Side-chain substitutions in a minibinder against peptidyl-tRNA hydrolase

The surface of peptidyl-tRNA hydrolase covered by this binder consists of helical segments and a short connecting loop. It presents phenylalanine, leucine and isoleucine side chains among several acidic residues, a lysine and an arginine. The binder is a helical protein of 92 residues. All structures and outcomes described here are computed predictions of interface quality, and none has been tested by experiment.

Target sequence: MGKIVEYILVNKELNMGVGKIAGQVAHVQTVIDNKIFELDDKIYFLSEEILDEDIMDTRFAKEKELINNYYDWFHTGPQTKIILRAKEKDLLKAIDMGAIYIIDKGLTEIPPGSLTAVGFFPQPKDNLVDFTKKFQLL

Starting binder sequence: PSEWDKKLDKLMSKQGFTEKEKAETFKVIKGNSFDELEQIDIDLTEEILAQGFVNQKQFNMLIELVETSDYKQLQEFHIKLVAKYLRIKAEQ

Structure prediction before any mutation:
Amino acid sequence: MGKIVEYILVNKELNMGVGKIAGQVAHVQTVIDNKIFELDDKIYFLSEEILDEDIMDTRFAKEKELINNYYDWFHTGPQTKIILRAKEKDLLKAIDMGAIYIIDKGLTEIPPGSLTAVGFFPQPKDNLVDFTKKFQLL
Amino acid sequence: PSEWDKKLDKLMSKQGFTEKEKAETFKVIKGNSFDELEQIDIDLTEEILAQGFVNQKQFNMLIELVETSDYKQLQEFHIKLVAKYLRIKAEQ
Repeated sequence: MGKIVEYILVNKELNMGVGKIAGQVAHVQTVIDNKIFELDDKIYFLSEEILDEDIMDTRFAKEKELINNYYDWFHTGPQTKIILRAKEKDLLKAIDMGAIYIIDKGLTEIPPGSLTAVGFFPQPKDNLVDFTKKFQLL
Repeated sequence: PSEWDKKLDKLMSKQGFTEKEKAETFKVIKGNSFDELEQIDIDLTEEILAQGFVNQKQFNMLIELVETSDYKQLQEFHIKLVAKYLRIKAEQ
């Protein structure tokens, strides 16, 4: 099994200070965690109360994989996060590939509604490396 | 009986249906179109909520499941909803 990592891309076209960047990365993690918890609750309810395991395995295979990857990442190592700098066009491409995104409210040094960061759910590094290898570390 | 009908029968047996309950459930499944069965399952889910067996969040998850199911999935789901409803009635 390949190493499970979490890739986060920060918009390098914005003039964000280190504190703002740190806050946006933390916000990405909060959203990822919350989405996994909501999905896990849904899958648990459906599997315990409604649907048989074979139906859950076929109909919700992707969701179960996301949940399994998240908890493997959380429990088996240092919860590795790889933070990269990318242009907005690449953040938009990451969203199309399934990354979650953060829009800033504009209470800081950047315009309101700015796309500040995106984050992929924890998954095998090899799933994303062909896309992420072109970006520099933060 | 078709292979699909055999699967539905097996599912109902796993859920503890009597032969009378199986016959009644097959009658509903066979006697209703996709749209009609969808509405029946929405109504049954509303009754399960009204009886307090699920909370509002769980109700919303069940409705989403009904609305995103194809006809075969909906037939399987219908059996599960009936099983849950019968369990509620047995506890009363």

In the starting model, binder helices 4 and 5 make most of the contacts, which extend from Asp41 to Phe60 of the target, while helix 1 reaches the target loop at Asp52. Each variant is made from, and compared with, the best design so far, called the template. The starting design is the first template.

Variant 1 carries L11Y/Q58L. In the template, Leu11 of helix 1 only grazes target Asp52, and Gln58 of helix 4 lies against target Phe45. The variant scores below the template. It cannot be placed reliably on the target, so no new contacts explain the decline, and the effects of the two substitutions cannot be separated.

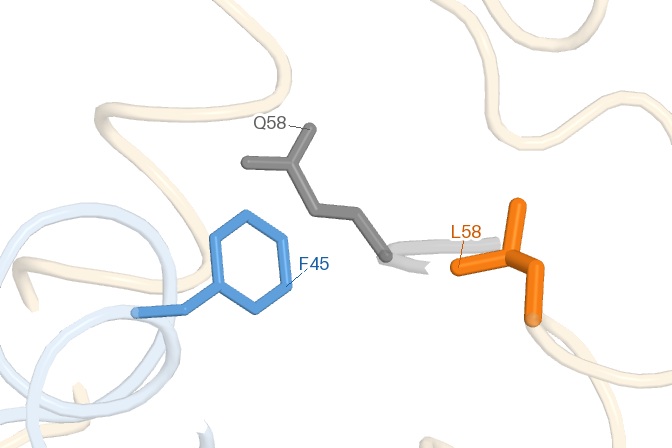
Q58L is shown near target Phe45 with the variant overlaid on the template's pose, the old side chain in gray, the new one in orange and the target residue in blue. The close-ups each come from a single predicted structure, whose polar contacts are dashed; the description keeps to bonds found in a majority of the models.

Variant 2, E64V, replaces a helix 4 glutamate that forms a salt bridge with target Lys42. The substitution is expected to reduce affinity, and the bound arrangement is uncertain. Valine cannot pair with the lysine, and its β-branched side chain is less suited to a helix, so either property could contribute.

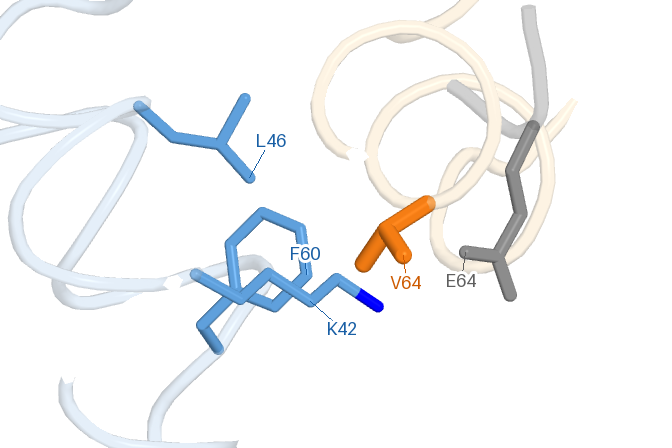
E64V is overlaid on the template's pose, with target Lys42, Leu46 and Phe60.

Variant 3, K84S, changes the helix 5 lysine that pairs with target Glu49. It is disfavored by the calculation, which yields no dependable model of the complex. Serine is short and uncharged, and probably gives up the salt bridge without offering another contact in exchange.

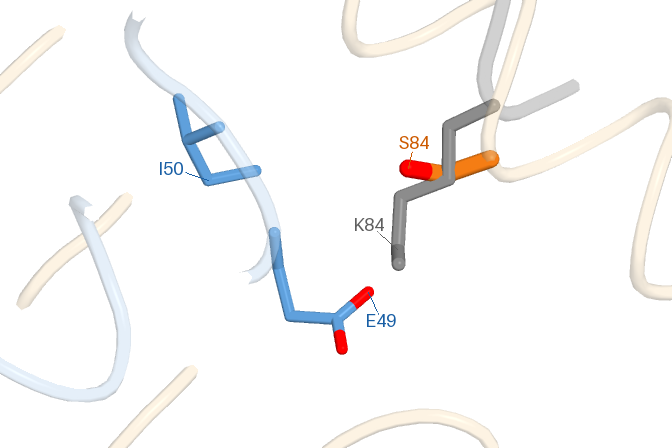
K84S is shown with target Glu49 and Ile50.

Variant 4, Q58M, alters only the binder glutamine that rests on target Phe45. It scores below the template, and its position on the target is unresolved. Neither methionine here nor leucine in the earlier pair brings an improvement, despite the neighboring aromatic ring. The glutamine's polar amide may therefore matter, although its modelled contact does not show how.

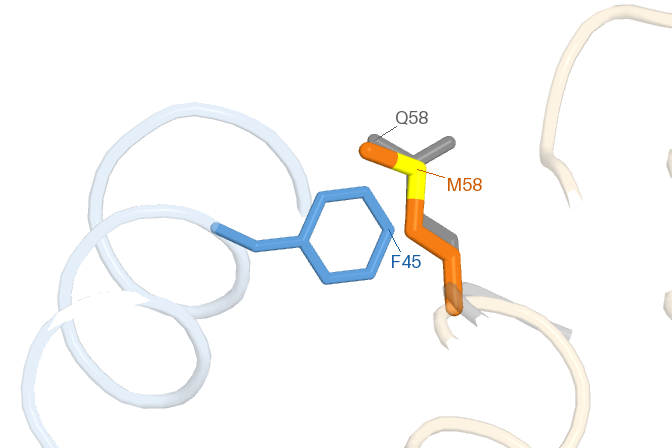
Q58M is shown beside target Phe45.

Variant 5 is D43E/K84H. Binder Asp43, in helix 3, has no persistent contact with the target, whereas Lys84 makes the salt bridge to target Glu49. The pair is expected to reduce affinity, and no well-defined complex emerges. Histidine is shorter than lysine and mostly uncharged at neutral pH, so it may stand in poorly at Glu49, but an effect of D43E cannot be excluded.

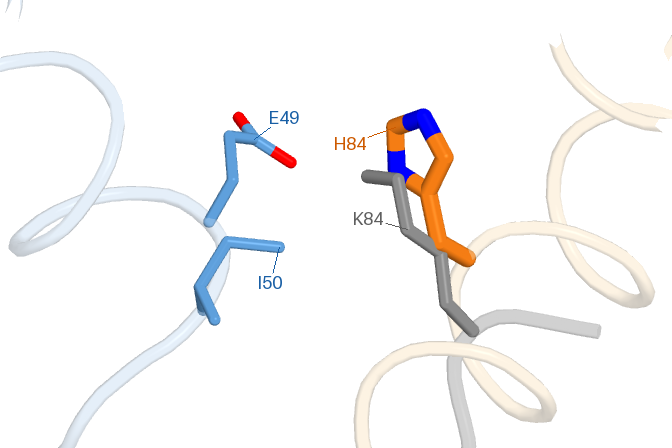
K84H is shown with target Glu49 and Ile50.

Variant 6, L65Y, concerns a helix 4 leucine that sits against target Leu51, Arg59 and Phe60 and has a backbone hydrogen bond with that arginine. It scores about level with the template, which remains the starting design. The tyrosine meets the same target residues, but the hydrogen bond is absent, as is the salt bridge from binder Lys80 to target Asp52. The site seems to accommodate the larger ring without benefiting from it.

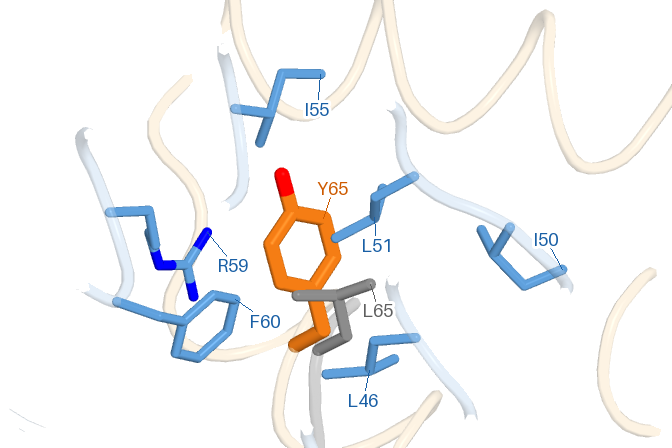
L65Y is shown among target Leu46, Ile50, Leu51, Ile55, Arg59 and Phe60.

Variant 7, M61W, replaces a helix 4 methionine in contact with target Lys42 and Phe45. It is favored by the calculation and becomes the template. The tryptophan keeps both contacts and extends to target Asp41. Its broad indole ring probably covers more of this helical face, including the phenylalanine ring and the aliphatic part of the lysine.

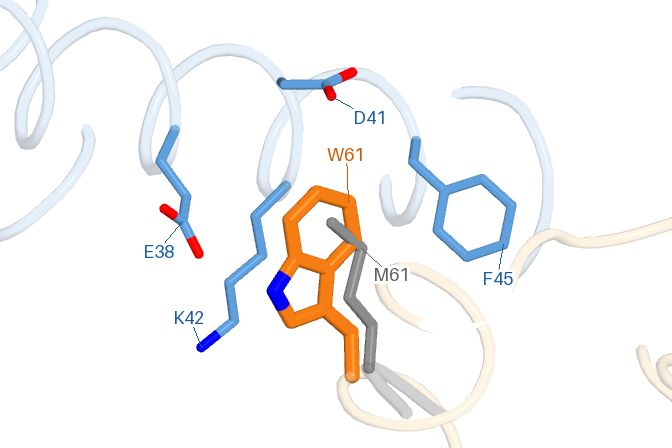
M61W is shown with target Glu38, Asp41, Lys42 and Phe45.

Variant 8, K84F, puts an aromatic ring in place of the binder lysine paired with target Glu49. The substitution is expected to enhance affinity and is carried forward with M61W. Phe84 lies against target Glu49 and also reaches Ile50. A positive charge is thus not essential at this position. Taken with the serine and histidine variants, this suggests that the salt bridge can be given up when a large nonpolar side chain supplies packing in its place.

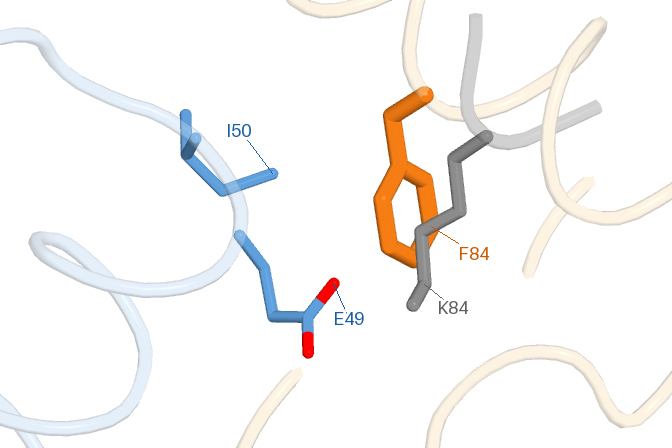
K84F is shown with target Glu49 and Ile50.

Variant 9, F77L, shortens a helix 5 side chain that rests on target Ile50. It scores above the template and replaces it. The leucine makes only glancing contact with target Ile50 and Leu51, while binder Gln73 regains the contact with target Arg59 seen in the starting model. The leucine's own contacts do not explain the gain. One possibility is that less bulk here lets the surrounding helix settle better against the target.

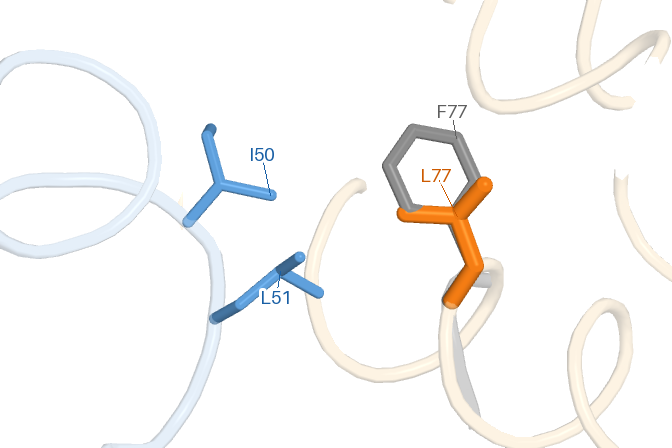
F77L is shown with target Ile50 and Leu51.

Variant 10 carries L62R/S69E. Leu62 of helix 4 touches target Phe45 and Ile50, and Ser69, in the following binder loop, hydrogen bonds to target Arg59. The variant is strongly disfavored by the calculation and has no reliable placement on the target. Burying an arginine's charge against two hydrophobic residues would plausibly be costly, but the loss of the serine could also account for much of the decline.

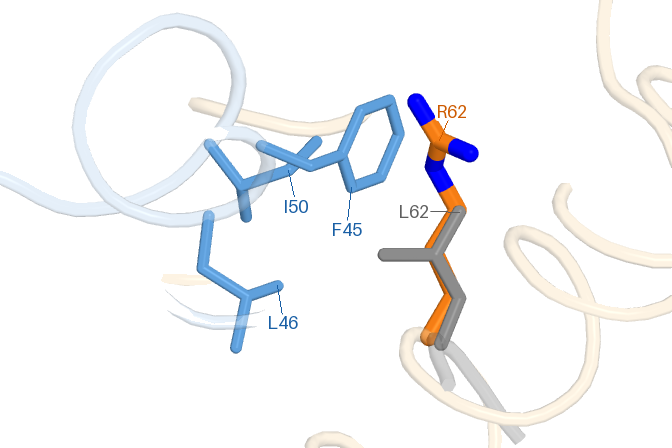
L62R is shown with target Phe45, Leu46 and Ile50.

Variant 11, W61Y/T68D, changes two positions in helix 4. Trp61 covers target Asp41, Lys42 and Phe45, and Thr68 hydrogen bonds to target Arg59. Predicted affinity is essentially unchanged, and the template is retained. Tyr61 preserves the tryptophan's contacts and adds hydrogen bonds to target Glu38 and Asp41. Binder Asp68 has a backbone hydrogen bond with target Arg59, and binder Leu65 now also touches target Leu46. Either aromatic residue appears workable at position 61, although opposing effects of the two substitutions could be cancelling.

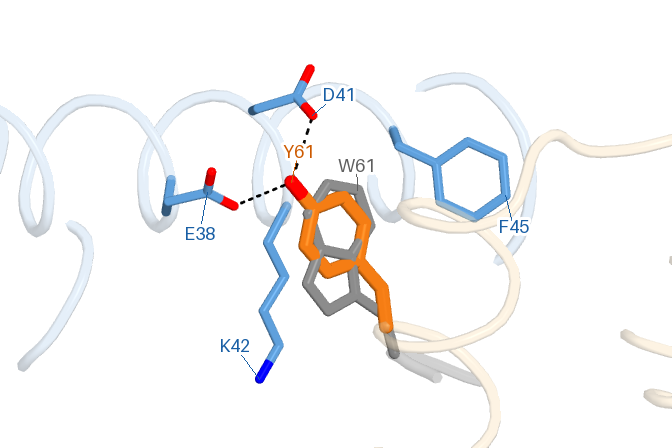
W61Y is shown with target Glu38, Asp41, Lys42 and Phe45.

Variant 12 is L11R/K80M. Binder Leu11 lies at the fringe of target Asp52, while Lys80 of helix 5 forms a salt bridge with that aspartate and leans on target Ile50. The pair is expected to enhance affinity, and both substitutions enter the template. Arg11 forms salt bridges with target Asp52 and Asp54 and contacts Ile55, and Met80 lies along target Ile50, Leu51, Asp52 and Ile55. Nearby, target Asp52 gains a packing contact from binder Lys14 and a hydrogen bond from binder Gln15, and binder Glu76 meets target Ile55. Helix 1 seems to take over the charge pairing while methionine covers the nonpolar side chains around the loop. Neither substitution is tested alone, so the gain belongs to the pair.

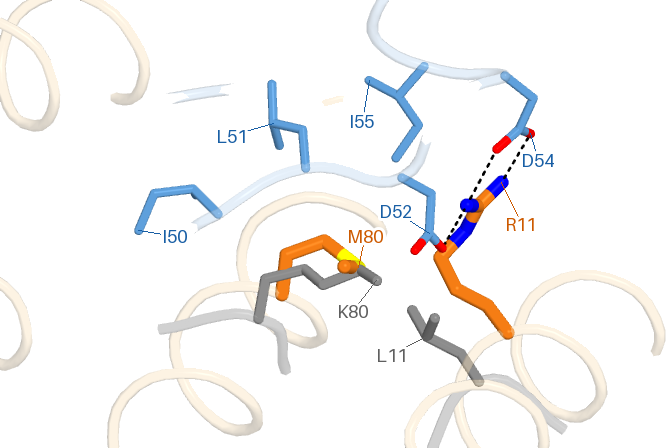
L11R/K80M is shown with target Ile50, Leu51, Asp52, Asp54 and Ile55.

Variant 13, K14R, exchanges the helix 1 lysine lying against target Asp52 for another basic residue. The calculation has no clear preference, so lysine stays. Arg14 forms salt bridges with target Asp52 and Asp54. Binder Arg11 already engages both carboxylates, which may leave little to gain from a further arginine.

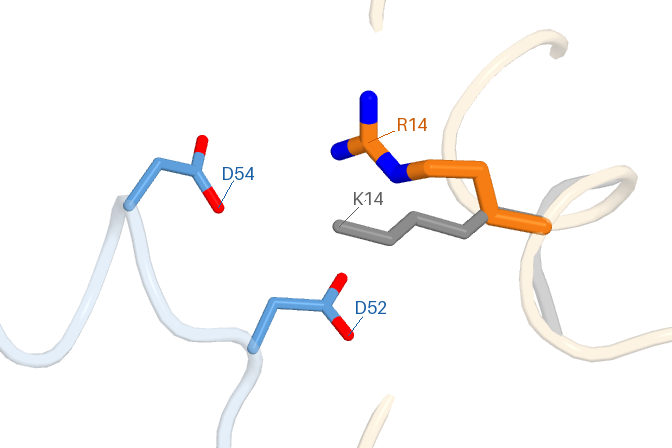
K14R is shown with target Asp52 and Asp54.

Variant 14 carries R11S/V54Y. Binder Arg11 pairs with target Asp52 and Asp54 and touches Ile55, and Val54, in a binder loop, contacts target Phe45. The variant scores below the template. Binder Tyr54 reaches target Ile50 as well as Phe45, but Ser11 makes no lasting contact. Binder Lys14 and Gln15 lose their contacts with target Asp52, and a salt bridge from binder Arg87 to target Glu49 also disappears. Loss of the helix 1 network is the likelier cause, though the tyrosine's own effect is unknown.

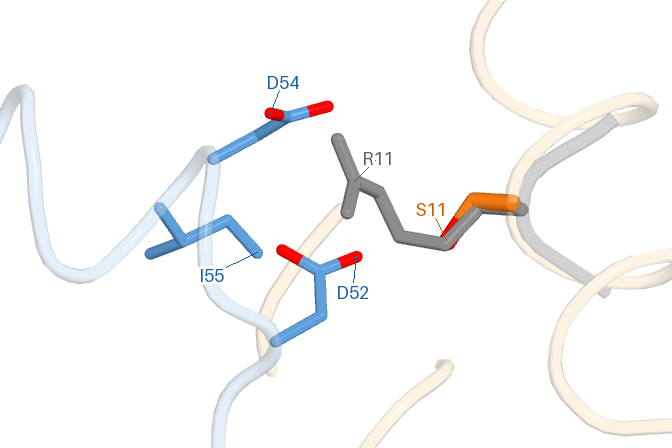
R11S is shown with target Asp52, Asp54 and Ile55.

Variant 15, S69E/F84W, replaces the binder serine that hydrogen bonds to target Arg59 and the phenylalanine that lies on target Glu49 and Ile50. It is expected to reduce affinity sharply. Glu69 has no stable contact with the target, even though its charge complements the arginine, which instead forms a hydrogen bond with binder Gln73. Trp84 keeps the phenylalanine's contacts and adds target Phe45, while binder Arg87 loses its salt bridge to target Glu49. Both variants containing S69E fall far below their templates, which casts suspicion on that substitution, but each has a second change that could be responsible.

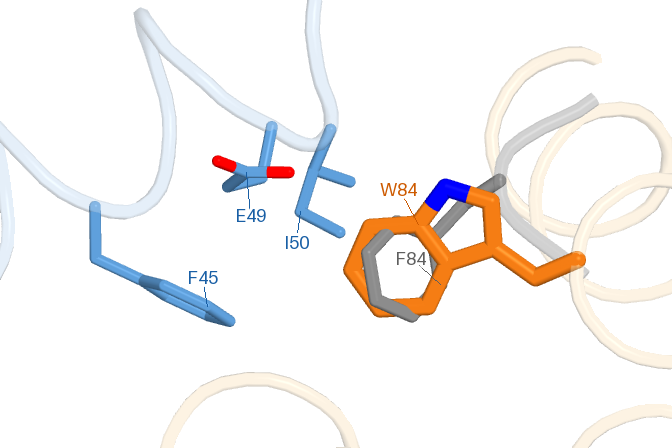
F84W is shown with target Phe45, Glu49 and Ile50.

Variant 16 introduces L65Y into the current template, where Leu65 still sits against target Leu51, Arg59 and Phe60. In this background it is disfavored by the calculation. The tyrosine touches the same residues, so the contacts offer no explanation. Since the substitution is neutral in the starting design, the remodelled interface may have less freedom to adjust to a larger, more polar side chain.

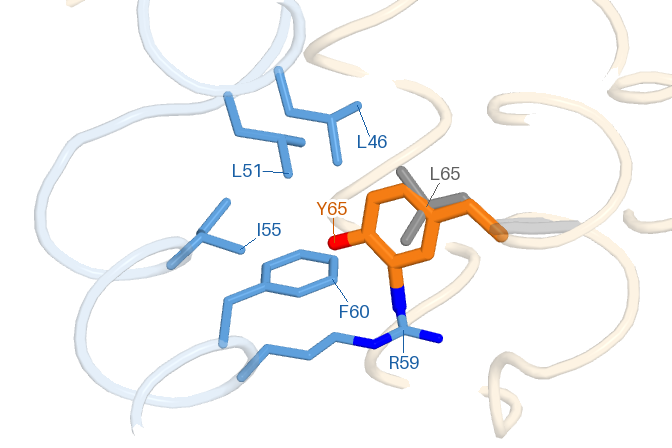
L65Y is shown among target Leu46, Leu51, Ile55, Arg59 and Phe60.

The best design overall is variant 12, which differs from the start by L11R/M61W/F77L/K80M/K84F. It scores far above the starting design, and its interface is predicted with confidence.

Final binder sequence: PSEWDKKLDKRMSKQGFTEKEKAETFKVIKGNSFDELEQIDIDLTEEILAQGFVNQKQFNWLIELVETSDYKQLQELHIMLVAFYLRIKAEQ

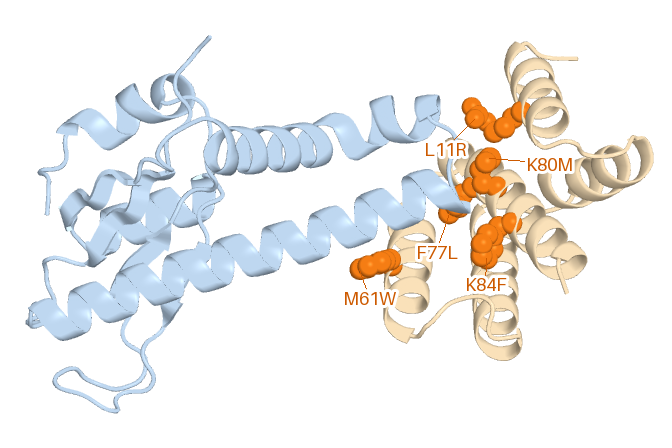
The whole final complex is shown with the target in pale blue, the binder in pale orange and the side chains that differ from the start as orange spheres.

Against this target, the predictions favor a binder that covers the nonpolar stretch of Phe45, Ile50, Leu51, Ile55 and Phe60 with hydrophobic side chains of suitable size. On binder helix 4, this means a large aromatic residue at position 61, tryptophan or possibly tyrosine, with leucines retained at 62 and 65. On helix 5, it means phenylalanine at 84 and the smaller leucine at 77. Methionine at 80 is favored in combination with arginine at 11, which engages target Asp52 and Asp54 with support from binder Lys14 and Gln15.

Around this core, the predictions favor keeping polar partners. Binder Glu64 pairs with target Lys42, binder Gln58 rests on target Phe45, and binder Ser69 hydrogen bonds to target Arg59. Binder Lys57 and Arg87 pair with target Glu38 and Glu49, respectively, in the final model, although neither position is varied. The calculation disfavors valine at binder position 64, methionine at 58 and serine at 84, and finds tyrosine at 65 neutral at best. On the weaker evidence of paired substitutions, it also argues against arginine at 62, glutamate at 69 and shortening Arg11 to serine. Added bulk and additional salt bridges do not reliably raise predicted affinity, and each side chain is best judged together with the neighboring contacts it preserves or displaces.